Designing a minibinder for a Pseudomonas cyclophilin-like protein

The target is a cyclophilin-like domain-containing protein from Pseudomonas, and the sequence used may cover just one domain.

Target sequence: MRATWLGLLASMLVLGSYSTMNEAASASSLTENTGMWMTVGEQRFAITLADNAAARALVALLPLTLDMSDLNRNEKYATLPRALPTQASKPGTIHSGDLMLYGPDTLVVFYTNFVSTYAYTRLGRVDDPARLAQALGRRGVQVMFSQN

The site combines strand residues, including L71, E75, Y77, Y102 and D105, with loop residues such as R73, T86, K90, P104, Y118 and Y120. The binder is a helical protein of 94 residues.

Starting sequence: DDEAEALKAEMDELQQQMKEVGEGLEVADDLEQLEGLQIRLSMFAKYFKEKMAGLTEEELEDNQEAILQLQQDFVNKVEEVEELMEEREEEEQQ

Co-folded model of the target and the binder:
């Protein structure tokens, strides 16, 4: 029995093209560290990573340079080059500096405090987020992630 | 056995994403919130396409009803968001 529903999935592709792709060099060997840097222009932010499989898998992709888009004037997002393991839950309250994974492959950096009904896998948190909103701005922004 | 549990979890994730968009539609009241829902819908579409492409014919057949329901729900929500956005754009141009 063949389902014709691959044709229906093709129609979903017509509804939108939202993919942006960044080539990230895969490092053959990464030093194990609990820290990560996020660099925006000339500003650098230290990130404390969560102790979970998703965060470890994220570190394995570093360094990354991502062209991040804005959503709702409270978060920046970009598609990762590879899906990560997920353990999604609803955080309830989001805090500026939270680093999350939406679905299997969308990296999210939050830069405001607000209540969210969406589920995320926690990746980490920017240690000192006070200047984060100013650094990220309200539009698309290029962000570099690197290991300590 | 573990593969069947993983597929179940992935189907549950897809259903949860559609439920979340539905909840967002109930409270959305401006263009920015509606644009945010469009972005969520695009994330769903990408993930759904990737997951379906990885299924065997047997897995597709075994889950056909749930998959078709998700696709219909997605189409319906895209249309609803677009209709509300057109309505809001007209109101803001007055």
């Amino acid at each position: 029995m063949r389902a014709t529903w691959l044709g229906l999935l093709a129609s979903m592709l017509v509804l939108g093209s939202y993919s942006t792709m960044n080539e990230a060099a895969s490092a053959s060997s990464l030093t194990e560290n609990t820290g990560m840097w996020m660099t925006v222009g000339e500003q650098r932010f230290a990130i404390t990573l969560a102790d979970n499989a998703a965060a470890r898998a994220l570190v394995a992709l570093l360094p990354l340079t991502l062209d991040m888009s804005d959503l709702n004037r409270n978060e920046k997002y970009a598609t990762l080059p590879r899906a990560l393991p997920t353990q999604a839950s609803k955080p309830g309250t989001i805090h500026s500096g939270d680093l999350m994974l939406y679905g299997p492959d969308t990296l999210v950096v939050f830069y405001t405090n607000f209540v969210s009904t969406y589920a995320y896998t926690r990746l980490g948190r920017v240690d000192d987020p006070a200047r984060l909103a100013q650094a990220l701005g309200r539009r698309g922004v290029q962000v570099m992630f690197s290991q300590n | 056995d573990d593969e069947a549990e993983a597929l179940k979890a992935e189907m549950d994730e897809l259903q949860q994403q559609m439920k979340e968009v539905g909840e967002g539609l109930e409270v959305a009241d401006d263009l920015e919130q509606l644009e945010g829902l469009q972005i969520r819908l695009s994330m769903f579409a990408k993930y759904f396409k990737e997951k379906m492409a990885g299924l065997t014919e047997e897995e597709l057949e075994d889950n056909q009803e749930a998959i078709l329901q998700l696709q219909q729900d997605f189409v319906n929500k895209v249309e609803e968001v677009e209709e509300l956005m057109e309505e809001r754009e007209e109101e803001e141009q007055q």

All structures and binding outcomes here are computed predictions, not measurements. Each variant is built from and compared with the reference, the best design so far.

1. What does A45→V do in the binder's second helix? Result: predicted binding is weaker. A45 has no steady target contact, yet with valine the complex cannot be modelled reliably. Valine suits helices less well than alanine, but the contacts offer no explanation.

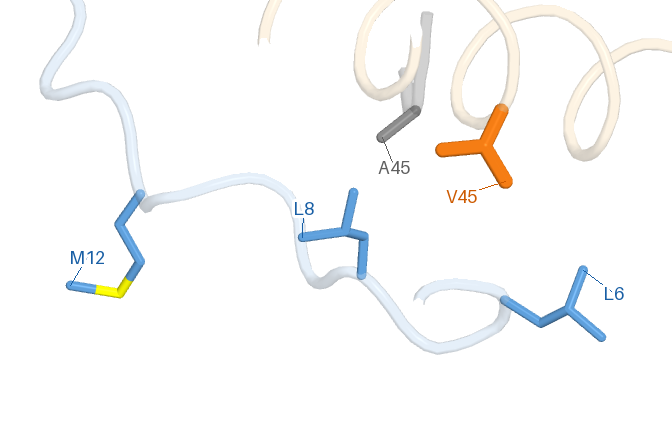
A45→V near target L6, L8 and M12, with the old side chain gray, the new one orange and target residues blue. These views use one predicted model apiece and draw its polar contacts as dashes; the discussion ignores those that don't recur across predictions.

2. How does R40→L + F74→I, in helices 2 and 3, compare? Result: the variant ranks worse. Binder R40 forms a salt bridge with target E75, hydrogen-bonds to Y120 and lies against Y102 and Y118, while binder F74 touches target L15. The variant's placement is uncertain. Leucine cannot supply arginine's polar bonds, though either mutation could be responsible.

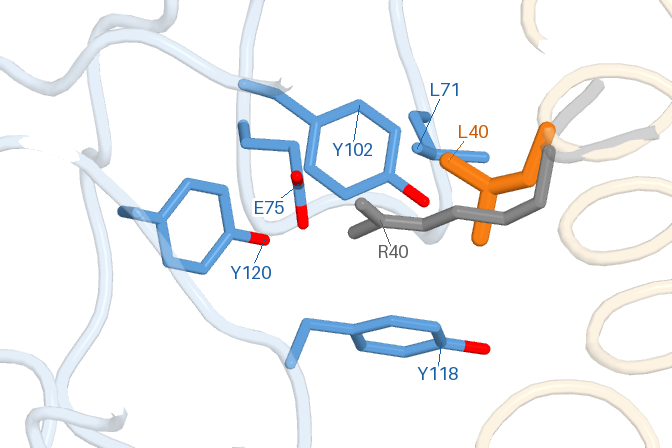
R40→L near target E75, Y102, Y118 and Y120, with the variant laid onto the reference pose.

3. What about Y47→D + L60→P, also in helices 2 and 3? Result: this is a poorer predicted binder. Originally, Y47 rests on target P104 and L60 on target W5, and the variant finds no dependable pose. Aspartate removes a ring and adds negative charge near target D105, while proline tends to break helices. Both could contribute.

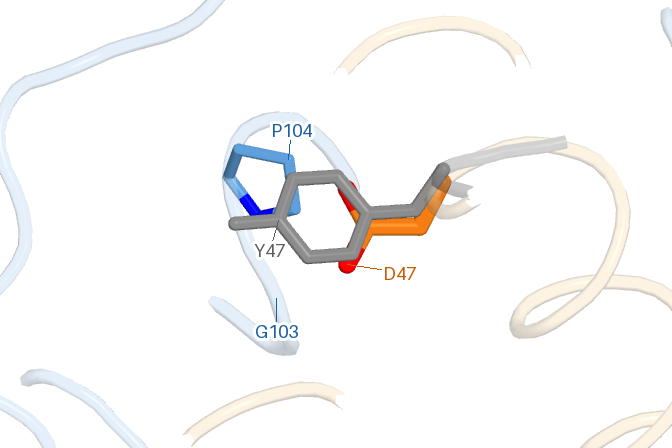
Y47→D near target G103 and P104, with the variant laid onto the reference pose.

4. What happens with Y47→W alone? Result: predicted binding is much stronger, and this variant becomes the reference. Where tyrosine meets only target P104, tryptophan spreads across Y102, G103, P104 and D105 and hydrogen-bonds to D105. Its broad ring and NH donor seem well suited to a patch that ends in an acid. The pose also shifts, with binder E32 reaching target N72 and binder R40 gaining a hydrogen bond to target Y102.

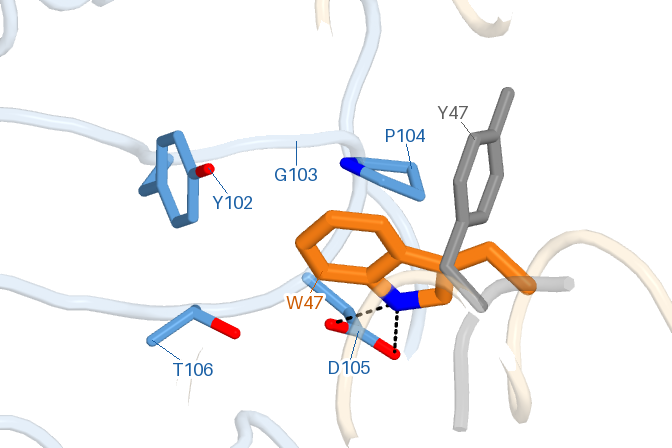
Y47→W with target Y102, G103, P104, D105 and T106.

5. How does helix 2 respond to R40→Y + M43→S? Result: the variant ranks far worse. In the reference, R40 bonds to target E75, Y102 and Y120, and M43 nestles against target Y77 and Y102. The variant has no reliable pose. Tyrosine lacks the positive charge and serine is small and polar, so the pair probably sacrifices both a salt bridge and hydrophobic packing.

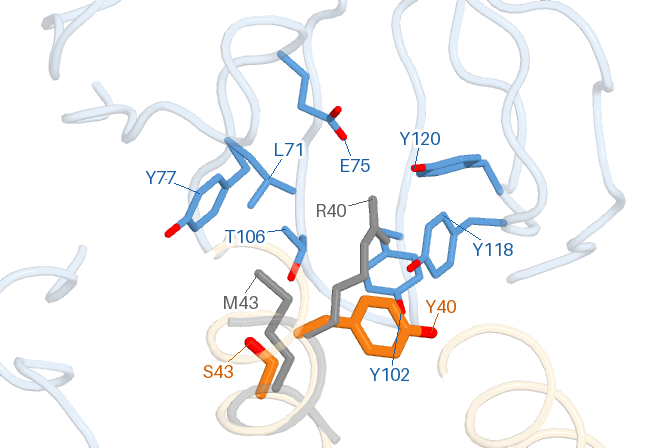
R40→Y + M43→S near target E75, Y77, Y102 and Y120, with the variant laid onto the reference pose.

6. What does A45→Y do in the same helix? Result: predicted binding is much weaker. In the current reference, A45 touches target L13. Tyrosine makes no lasting target contact, and the binder moves. Together with the valine variant, this suggests there is little room for anything larger than alanine.

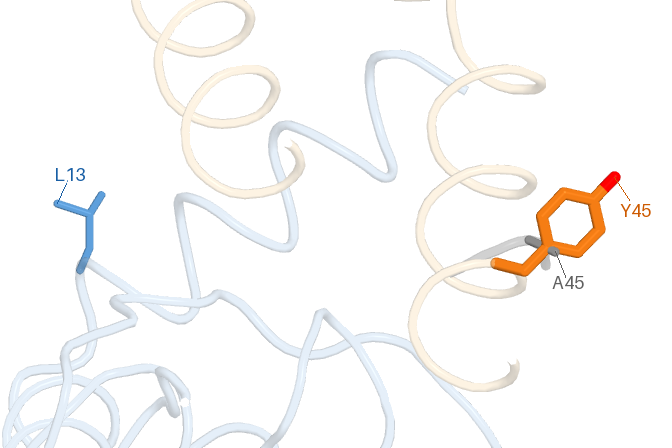
A45→Y with target L13.

7. Where does E20→N + I67→T, in helices 1 and 3, land? Result: it is a much poorer predicted binder. E20 lies against target K90, Y118 and A119 and hydrogen-bonds to the A119 backbone. Asparagine keeps Y118 but bonds to the T117 backbone instead. Position 67 loses its faint contact with target W5, and binder R40 loses its bond to target Y102. Removing an acid beside K90 may matter, but the mutations are not tested separately.

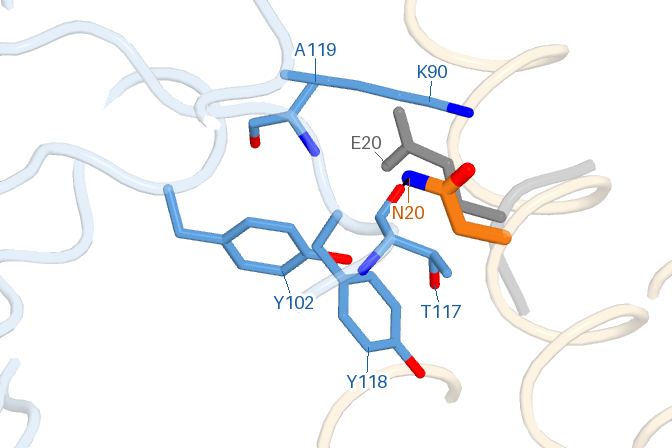
E20→N with target K90, T117, Y118 and A119.

8. What is the effect of G36→Y in helix 2? Result: the variant ranks far worse. G36 just brushes target L71 and N72, and with tyrosine the binder cannot be placed with confidence. Having no side chain, glycine probably allows a close approach that a large ring obstructs.

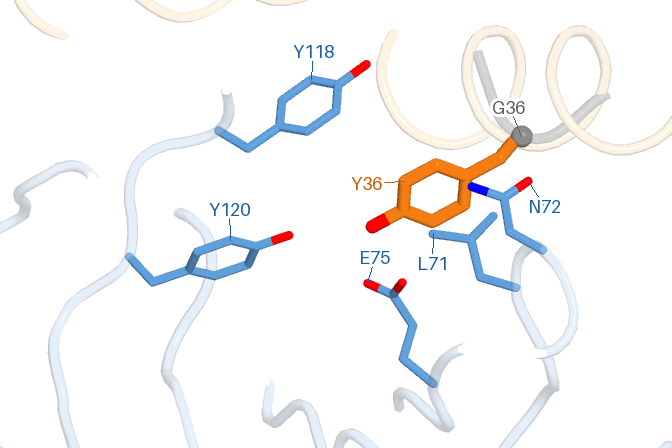
G36→Y near target L71, N72 and E75, with the variant laid onto the reference pose.

9. How does A9→K + E32→I, in helices 1 and 2, fare? Result: it is a better predicted binder and becomes the reference, carrying W47 forward. A9 has no steady contact, whereas the longer lysine hydrogen-bonds to the backbone of target T86. Binder E13 also bonds to T86 in the shifted pose. Isoleucine gives up E32's salt bridge with target R73 but still sits against N72 and R73. That salt bridge appears dispensable here, though neither mutation can be credited alone.

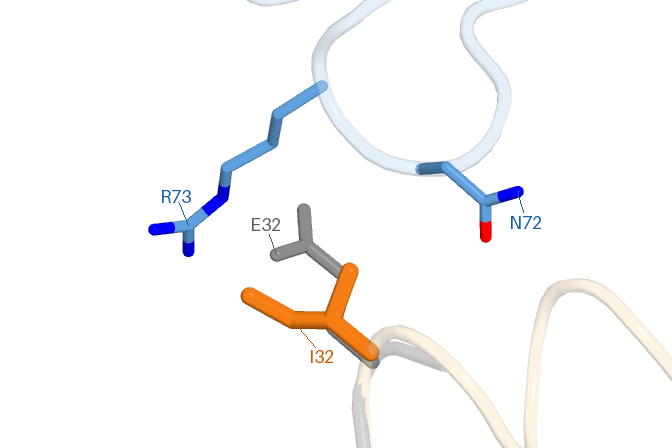
E32→I with target N72 and R73.

10. What does E20→D do in helix 1? Result: predicted binding is about the same, so the reference keeps E20. The pose shifts, but aspartate retains the contact with target Y118 and the bond to the A119 backbone, and forms a salt bridge with K90. Either acid seems to serve.

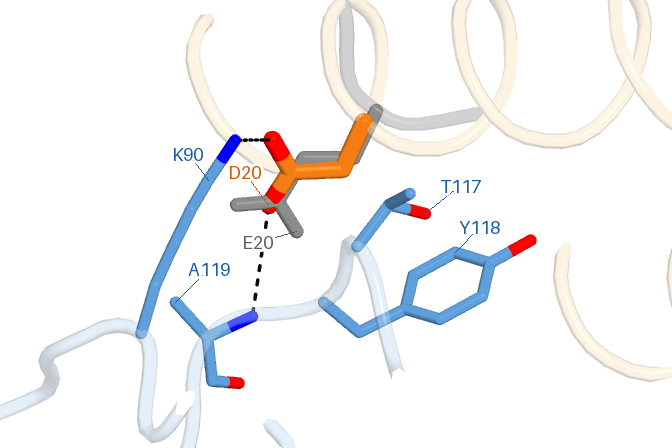
E20→D with target K90, T117, Y118 and A119.

11. What about R40→W + M43→L in helix 2? Result: predicted binding is much weaker, and no trustworthy pose emerges. Tryptophan cannot reproduce R40's salt bridge with target E75, and branched leucine may fit target Y77, Y102 and T106 less well than flexible methionine. Every variant replacing R40 ranks worse, although each carries a second mutation.

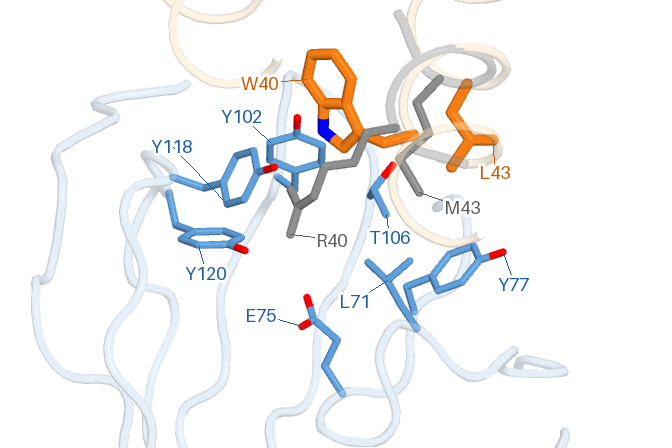
R40→W + M43→L near target E75, Y77, Y102 and T106, with the variant laid onto the reference pose.

12. How does I32→G + W47→D compare, along the same helix? Result: it ranks far worse, with its position on the target uncertain. Glycine removes the side chain that meets target N72 and R73. Aspartate replaces the ring covering target Y102 through D105 and may repel D105. Given tryptophan's earlier gain, its removal probably accounts for part of the drop.

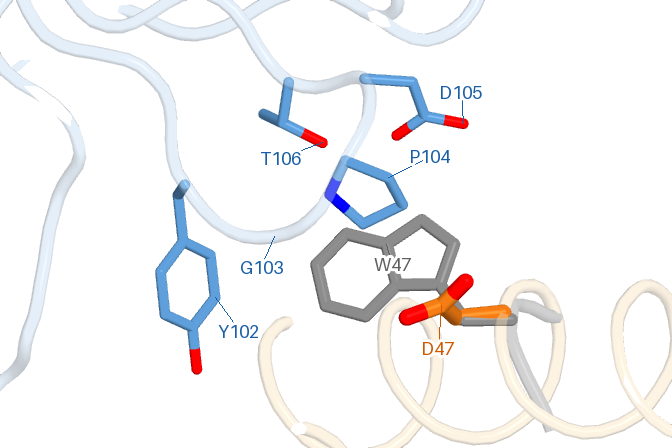
W47→D near target Y102, G103, P104 and D105, with the variant laid onto the reference pose.

13. What comes of Q17→I in helix 1? Result: the ranking is essentially unchanged, and Q17 stays. Glutamine grazes target G103, while isoleucine grazes Y102 in a shifted pose. This position seems too peripheral for a hydrophobic side chain to add much.

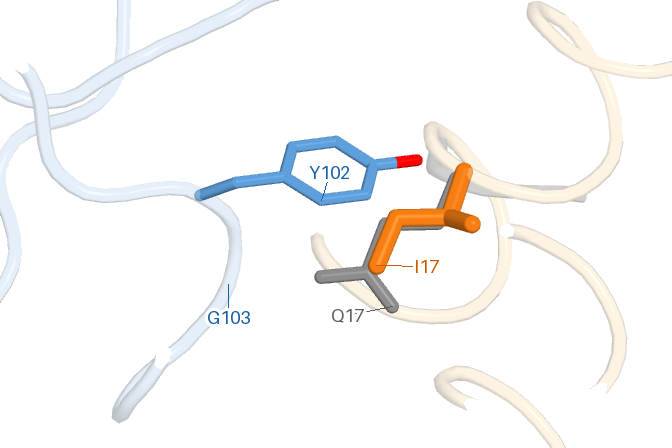
Q17→I with target Y102 and G103.

14. What follows from I32→A + I39→L in helix 2? Result: the variant is a poorer predicted binder. Alanine loses target R73 and only skims N72. Leucine keeps I39's partners, target L71 and Y77, but binder M43 loses contact with target T106. Reduced packing at position 32 is a plausible cause, as is the altered shape at 39.

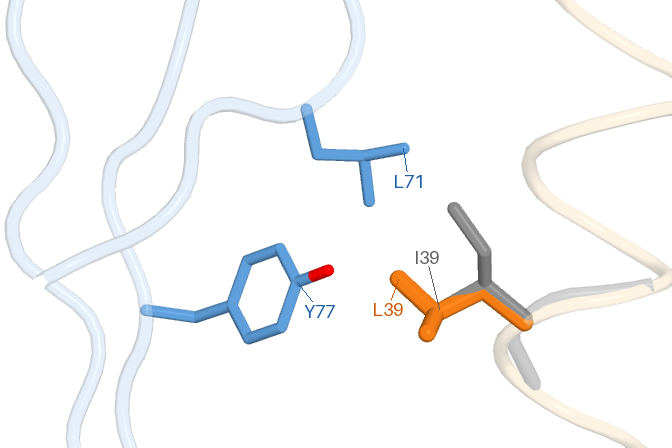
I39→L with target L71 and Y77, with the reference binder laid onto the new pose.

15. What does V21→W do in helix 1? Result: predicted binding is much weaker. Valine lightly touches target Y118, and tryptophan makes only glancing contact with Y102 and Y118. The pose shifts, separating binder K9 from the target's T86 backbone and binder W47 from its close fit against target D105. The extra bulk seems to displace useful contacts while adding little.

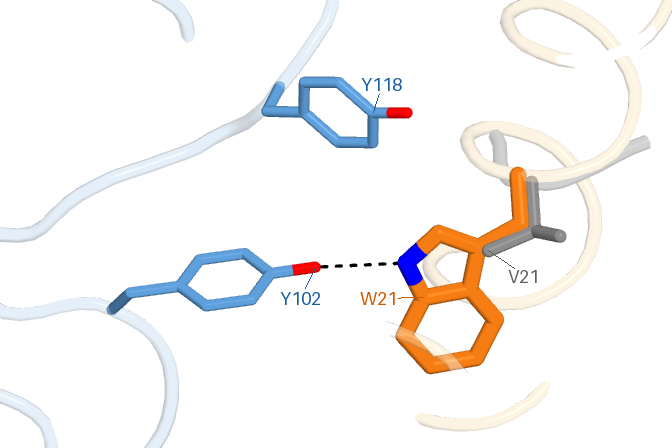
V21→W with target Y102 and Y118, with the reference binder laid onto the new pose.

The best design overall is variant 9, which carries A9→K + E32→I + Y47→W. It is a far better predicted binder than the starting design, and its interface is modelled with confidence.

Final sequence: DDEAEALKKEMDELQQQMKEVGEGLEVADDLIQLEGLQIRLSMFAKWFKEKMAGLTEEELEDNQEAILQLQQDFVNKVEEVEELMEEREEEEQQ

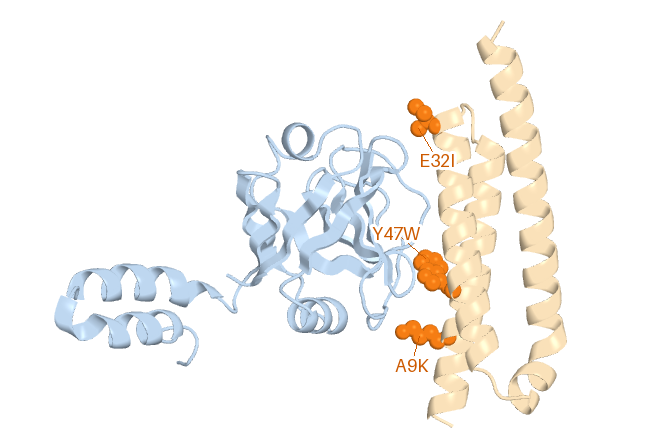
The final complex, with the target pale blue, the binder pale orange and side chains that differ from the start as orange spheres.

So what does this target want? The predictions favor an interface centered on the binder's second helix. The clearest preference is tryptophan at 47, covering target Y102 through D105 and hydrogen-bonding to D105. Evidence from paired mutations supports arginine at 40 for target E75 and the nearby tyrosines, hydrophobic I39 and M43 around target L71, Y77 and Y102, and a side chain with some bulk, such as isoleucine, at 32 against target N72 and R73. Binder K46 forms a salt bridge with target D105 and binder E50 puts a like charge near it, but neither is varied.

On the first helix, the predictions favor polar contacts: K9 and E13 at target T86, E23 at target K90, and either acid at 20 beside target K90 and the A119 backbone. They argue against large aromatics at binder positions 21, 36 and 45, valine at 45 and, less directly, aspartate at 47 or giving up R40.